Matching an edge strand: a minibinder against a putative quinol monooxygenase

The target is a putative quinol monooxygenase from Solwaraspora sp. WMMD1047. The surface addressed here mixes several kinds of chemistry. An exposed strand offers its backbone for pairing, while its side chains bring aromatic rings, acids and arginines close together. A binder strand laid alongside must satisfy the backbone and also put a suitable side chain opposite each neighbour. Every structure and binding outcome described below was computed by a structure prediction model; none was measured in a laboratory.

Target sequence: MAVRVVSNVTIEPEAVDEYLAYWRQRSGECRAEPGALQYQVFRSIEEPNEFALLELWSDQETYDAHWAAQRAIPDRPTFPRAPRSQGRDGIEFYEQRYYRLVDGRWVPADEQGDGER

Starting binder, a 63-residue minibinder: GDDDDDDDDDDVIHLSARGVSVYFPASFDVDEAIAIFLLILSLLVDVDNEIVNVNIRWSRKYR

In the starting model, the binder's third strand, from Val52 to Arg60, pairs with the target strand running through Phe93, Glu95, Arg97 and Tyr99. The binder's first helix adds Ile34 and Leu38, which rest against the target's Arg97, Tyr99 and Trp106, and Asp31, which forms a salt bridge with the target's Arg97. Each design below is compared with the baseline, meaning the best design so far.

The Val54Phe variant is predicted to bind the target far less avidly than the baseline, so the baseline stays. Val54 sits mid-strand in the binder, where its backbone pairs with the target's Arg97 and its small side chain touches the target's Tyr99. The model finds no placement for Phe54 that it trusts, so there are no new contacts to read. A likely reason is size: phenylalanine is much bulkier than valine.

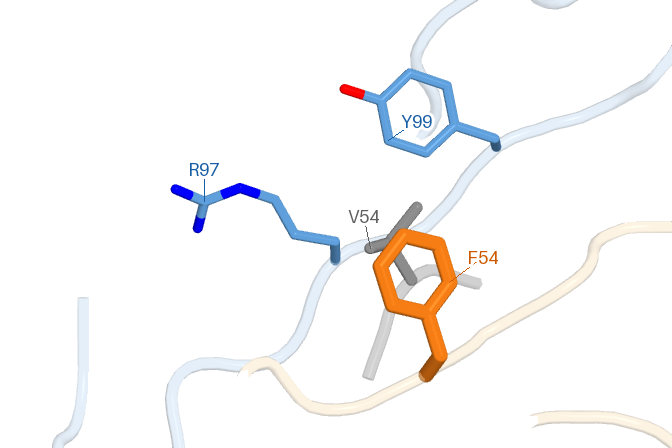
Val54Phe beside the target's Arg97 and Tyr99, with the old side chain in gray, the new one in orange and the target's residues in blue. Throughout, dashed lines are the polar contacts of just the one model drawn; the text follows the consensus of the predictions, so the two can differ.

Ile34Tyr is classified as affinity-reducing in the predictions, by a plain margin, and is not kept. Ile34 lies on the binder's first helix and makes nonpolar contact with the target's Arg97 and Tyr99. Tyr34 has no reliably modelled position. Perhaps the larger, more polar side chain fits poorly where isoleucine sat.

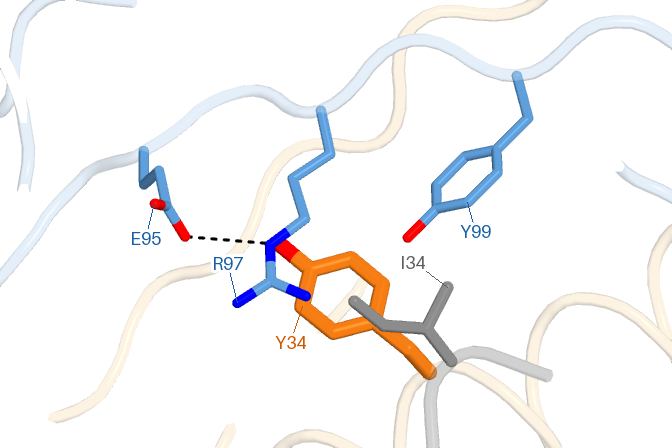
Ile34Tyr on the binder's first helix, with the target's Glu95, Arg97 and Tyr99.

With Asn53Pro + Arg57Lys, the interaction is predicted to be reinforced, a plain gain, and this design becomes the baseline. Both positions are on the binder's third strand. Asn53 touched the target's Tyr98; Pro53 touches Tyr98 and Gln96. Lys57 keeps the salt bridge that Arg57 made with the target's Glu92, and still contacts the target's Tyr94. Elsewhere, the binder's Val47 now reaches the target's Trp106, while Asp48 loses its hydrogen bond to the backbone of the target's Asp103. The substitutions came together, so the gain can't be assigned to either one.

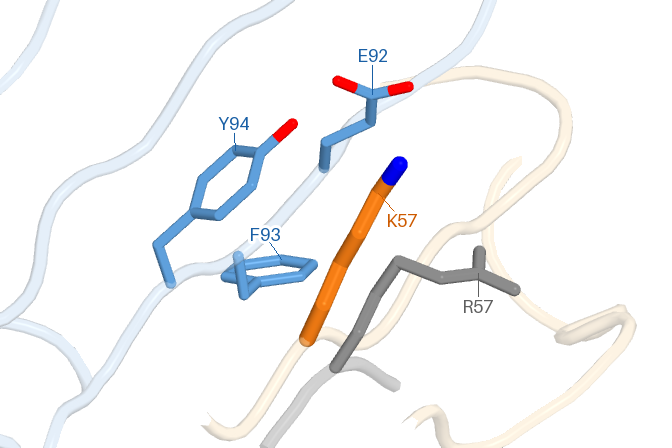
Arg57Lys, with the target's Glu92, Phe93 and Tyr94.

Introduced into the binder, Leu38Tyr + Val54Ala gives a predicted affinity that is severely compromised, and the baseline stands. Leu38, on the first helix, rests against the target's Tyr99 and Trp106, and its backbone hydrogen-bonds to Trp106. Val54 also touches Tyr99. Neither new side chain has a dependable pose. Alanine offers less nonpolar surface than valine, which may contribute, but the pair doesn't show which change does the harm.

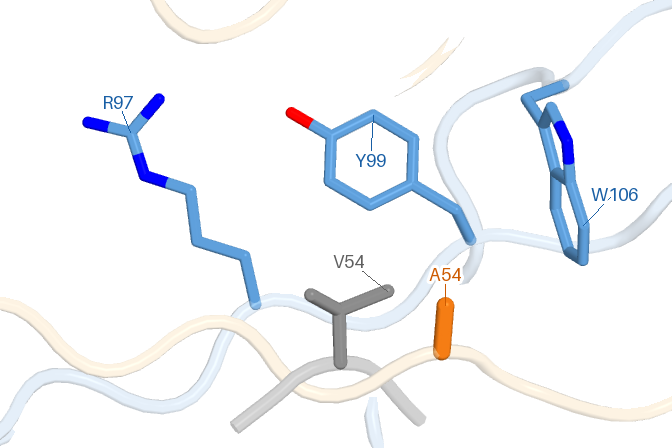
Val54Ala, with the target's Arg97, Tyr99 and Trp106.

The Asp48Glu variant is predicted to bind about as well as the baseline, which is retained. Asp48 is in a binder loop and only just reaches the target's Leu101. The longer Glu48 makes firmer contact there, and its side chain hydrogen-bonds to the backbone of the target's Asp103. It also brings a negative charge near that same aspartate, which may offset the benefit.

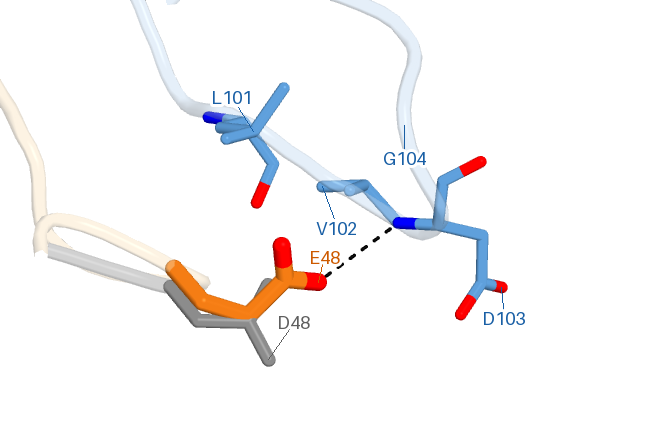
Asp48Glu in the binder loop, with the target's Leu101, Val102, Asp103 and Gly104.

Val12Thr is classified as affinity-neutral by prediction, and isn't carried forward. Val12 is on the binder's first strand and has no lasting contact with the target, and neither does Thr12. New contacts do appear at the binder's Asp2, including hydrogen bonds to the target's Tyr39 and His66, but without a predicted gain. The distance of position 12 from the interface fits the neutral result.

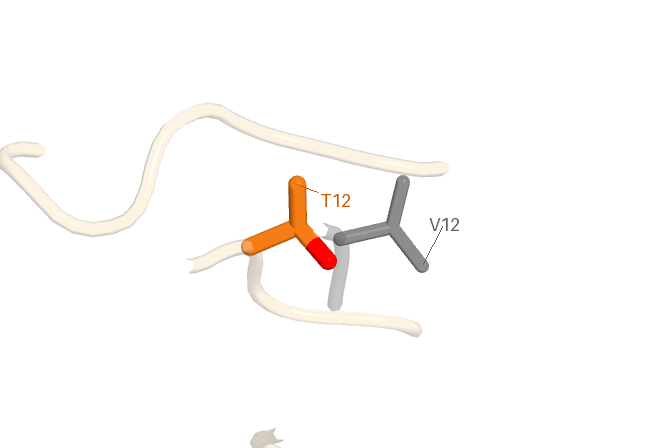
Val12Thr on the binder's first strand, with no target residue close enough to be drawn.

With Arg60Tyr, the interaction is predicted to be reinforced, again plainly, and the design becomes the baseline. Position 60 is near the end of the binder's third strand, where its backbone pairs with the target's Ile91. That pairing survives. Arg60 lay against the target's Phe93, whereas Tyr60 covers both Phe93 and Ile91. An aromatic ring probably suits this nonpolar pair better than a charged side chain does.

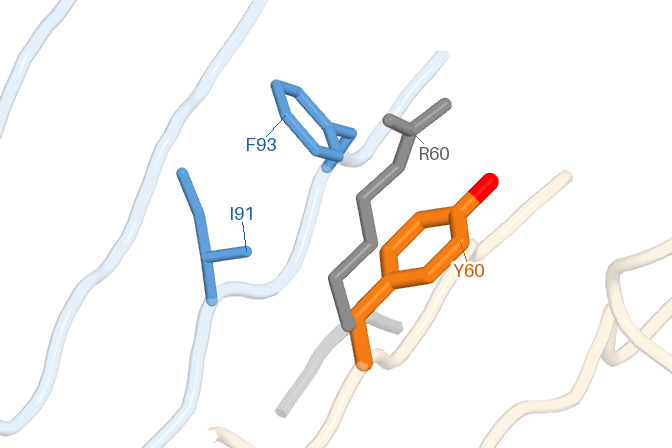
Arg60Tyr, with the target's Ile91 and Phe93.

Introduced into the binder, Lys61Arg gives a predicted affinity that is conserved, and the baseline stays put. Lys61 follows Tyr60 on the strand and lies against the target's Arg88. Arg61 does the same. Both side chains are positively charged, so the substitution leaves the character of this spot largely as it was.

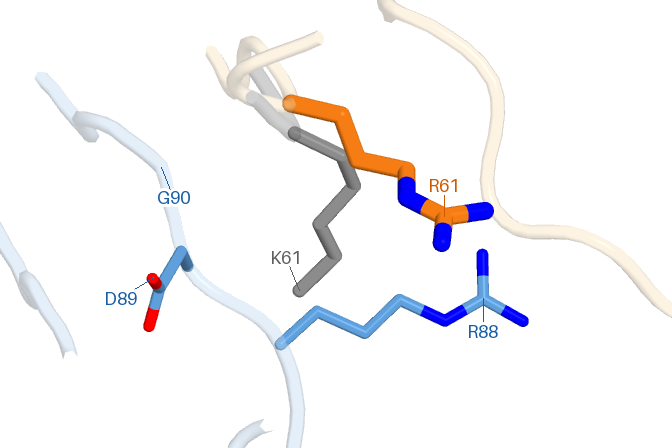
Lys61Arg, with the target's Arg88, Asp89 and Gly90.

The Trp58Tyr variant is predicted to bind about as well as the baseline, and is set aside. Trp58, on the third strand, pairs through its backbone with the target's Phe93 and touches Phe93 and Glu95. Tyr58 keeps all of this and adds a hydrogen bond to Glu95. Both side chains are aromatic, which may be why so little changes; the extra bond brings no predicted advantage.

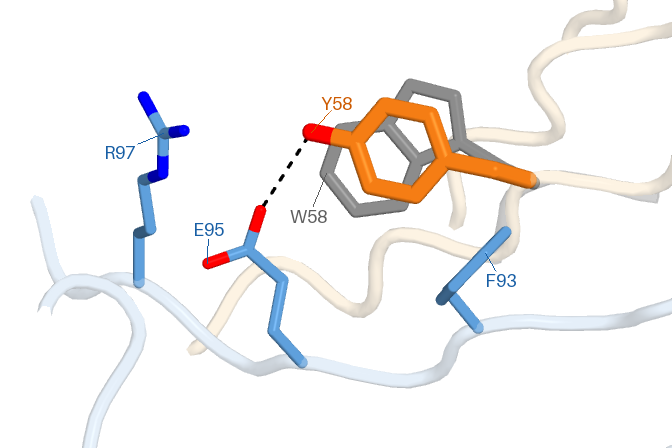
Trp58Tyr, with the target's Phe93, Glu95 and Arg97.

Asp48Ala + Val54Ala is classified as strongly affinity-reducing in the predictions, and the baseline is unchanged. Asp48 still has only a marginal contact with the target's Leu101, while Val54 has its backbone pairing with Arg97 and its contact with Tyr99. Neither alanine is placed with confidence. The weak contact at position 48 makes Val54Ala the likelier culprit, but this design doesn't test it alone.

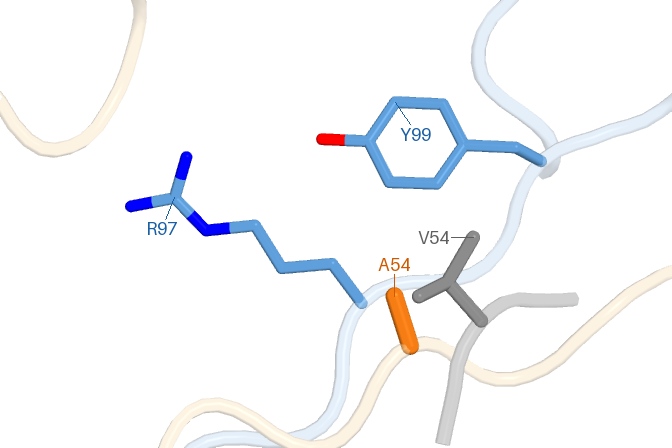
Val54Ala, with the target's Arg97 and Tyr99.

With Tyr62Arg, the interaction is predicted to be badly undermined, and the baseline holds. Tyr62, in the loop after the third strand, touches the target's Arg81, Asp89, Gly90 and Ile91, and its backbone pairs with Asp89. Arg62 keeps contact with Gly90 but loses that pairing, and its positive charge lies close to the target's Arg81. Repulsion between like charges is a plausible part of the loss.

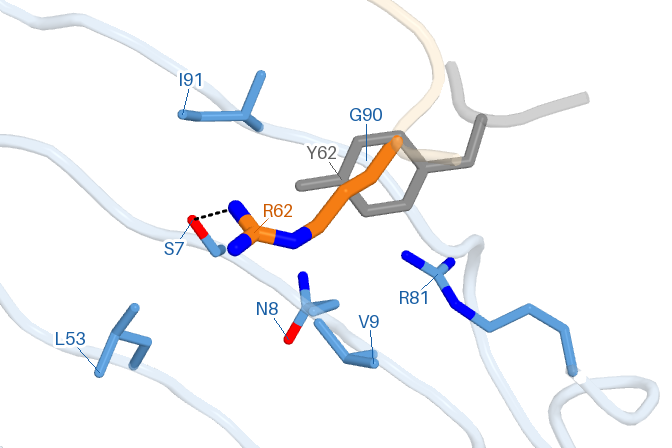
Tyr62Arg, with the target's Ser7, Asn8, Val9, Leu53, Arg81, Gly90 and Ile91.

Introduced into the binder, Leu38Lys gives a predicted affinity that is plainly compromised, and it is not adopted. Lys38 still touches the target's Tyr99 and Trp106, and its backbone still hydrogen-bonds to Trp106. The contact pattern therefore barely registers the loss. A reasonable inference is that a charged side chain is less at home than leucine against these aromatic neighbours.

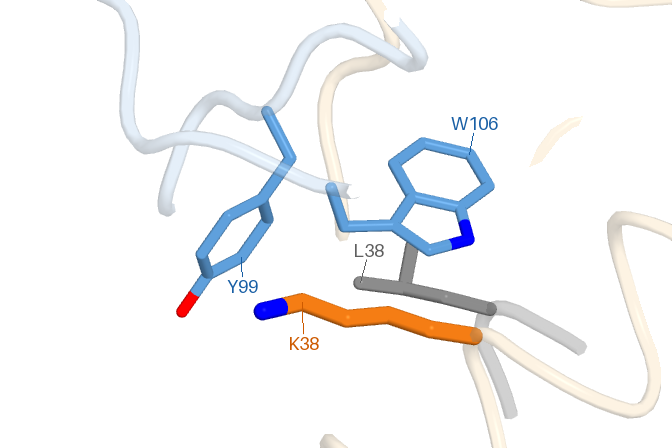
Leu38Lys on the binder's first helix, with the target's Tyr99 and Trp106.

The Asp10Ser + Asp31Gly variant is predicted to bind far less avidly than the baseline, which remains in place. Asp10, in a loop, has only a slight contact with the target's Arg88. Asp31, on the first helix, forms the salt bridge with the target's Arg97. Ser10 and Gly31 make no steady contact with the target. Losing negative charge near these arginines probably hurts, though the shares of the two substitutions can't be separated.

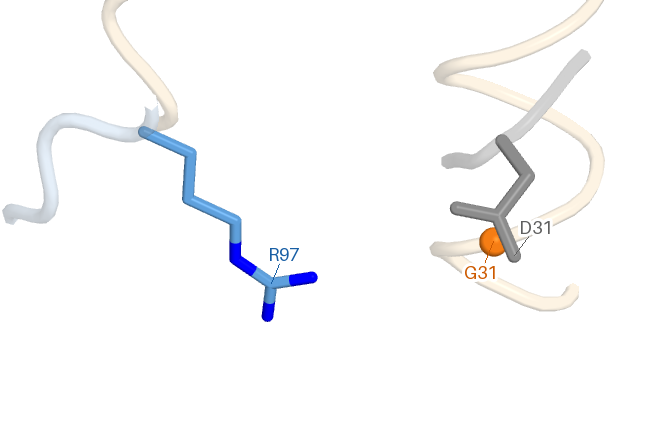
Asp31Gly, with the target's Arg97.

Trp58Arg is classified as affinity-enhancing by prediction, with a plain gain, and becomes the baseline. Arg58 keeps the backbone pairing with the target's Phe93 and still lies against that ring, but gives up the contact Trp58 had with Glu95. Nothing in these contacts explains the improvement.

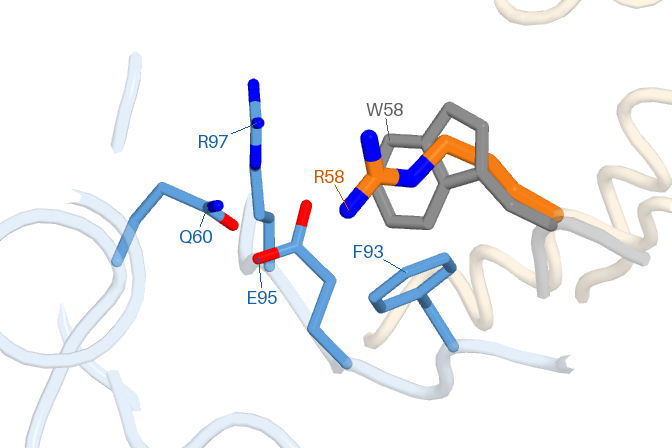
Trp58Arg, with the target's Gln60, Phe93, Glu95 and Arg97.

With Lys61Arg, now tried beside Arg58, the interaction is predicted to be undisturbed, and the baseline is kept. Arg61 again lies against the target's Arg88, like to like in charge, just as Lys61 does. The binder's Tyr62 also touches the target's Val9, with no predicted benefit. The result matches the one seen when position 58 was tryptophan.

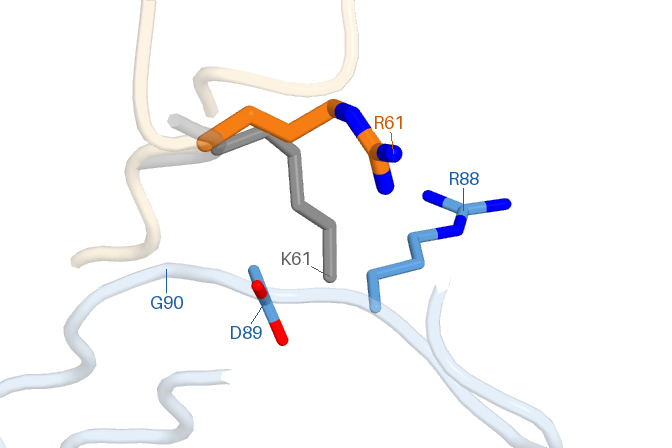
Lys61Arg in the Arg58 background, with the target's Arg88, Asp89 and Gly90.

Introduced into the binder, Ile51Val gives a predicted affinity that is conserved, so the baseline is not replaced. Ile51, in the loop leading into the third strand, touches the target's Tyr98, Arg100, Ala109 and Gly113. Val51 loses only the contact with Arg100. The two side chains are both nonpolar and close in size, which fits the small effect.

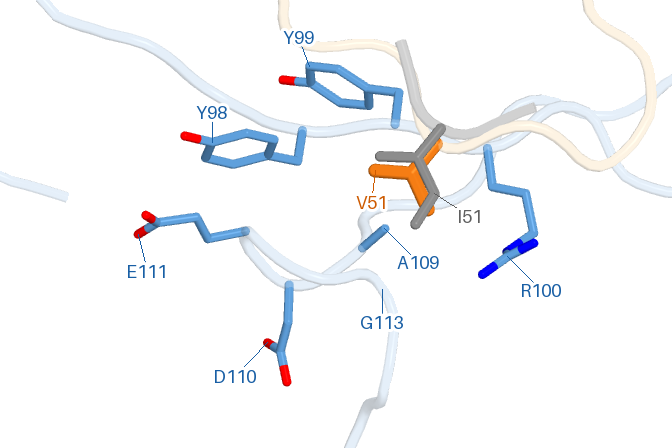
Ile51Val, with the target's Tyr98, Tyr99, Arg100, Ala109, Asp110, Glu111 and Gly113.

The best design therefore carries Asn53Pro, Arg57Lys, Trp58Arg and Arg60Tyr, and is predicted to bind far better than the starting binder.

Final binder: GDDDDDDDDDDVIHLSARGVSVYFPASFDVDEAIAIFLLILSLLVDVDNEIVPVNIKRSYKYR

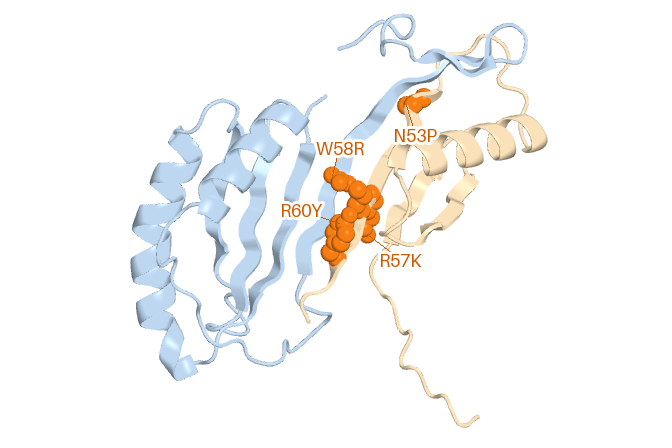
The whole final complex, with the target in pale blue, the binder in pale orange, and the side chains that differ from the start shown as orange spheres.

What does this target want from a binder? The predictions favor a strand that pairs along the target's edge, with side chains chosen position by position. At 54 they favor valine: phenylalanine alone is far worse, and alanine appears only in pairs that fail badly. On the helix they favor nonpolar side chains, isoleucine at 34 over tyrosine and leucine at 38 over lysine. Leu38Tyr also fares badly, but only alongside Val54Ala.

At the far end of the strand, tyrosine is favored over arginine at both 60 and 62, against Ile91 and Phe93 in the first case and near Arg81 in the second. Position 58 favors arginine over tryptophan or tyrosine, for reasons the contacts leave open. Proline at 53 and lysine at 57 are favored as a pair; the lysine keeps a positive charge facing Glu92.

Aspartates at 10 and 31 look worth keeping, since they face Arg88 and Arg97 in the final model, although they were only removed together. Conservative swaps at 48, 51 and 61 make little predicted difference, nor does threonine at 12, away from the interface. What the predictions advise against is bulk at 54, charge at 38, and a positive side chain at 62 beside the target's own arginine.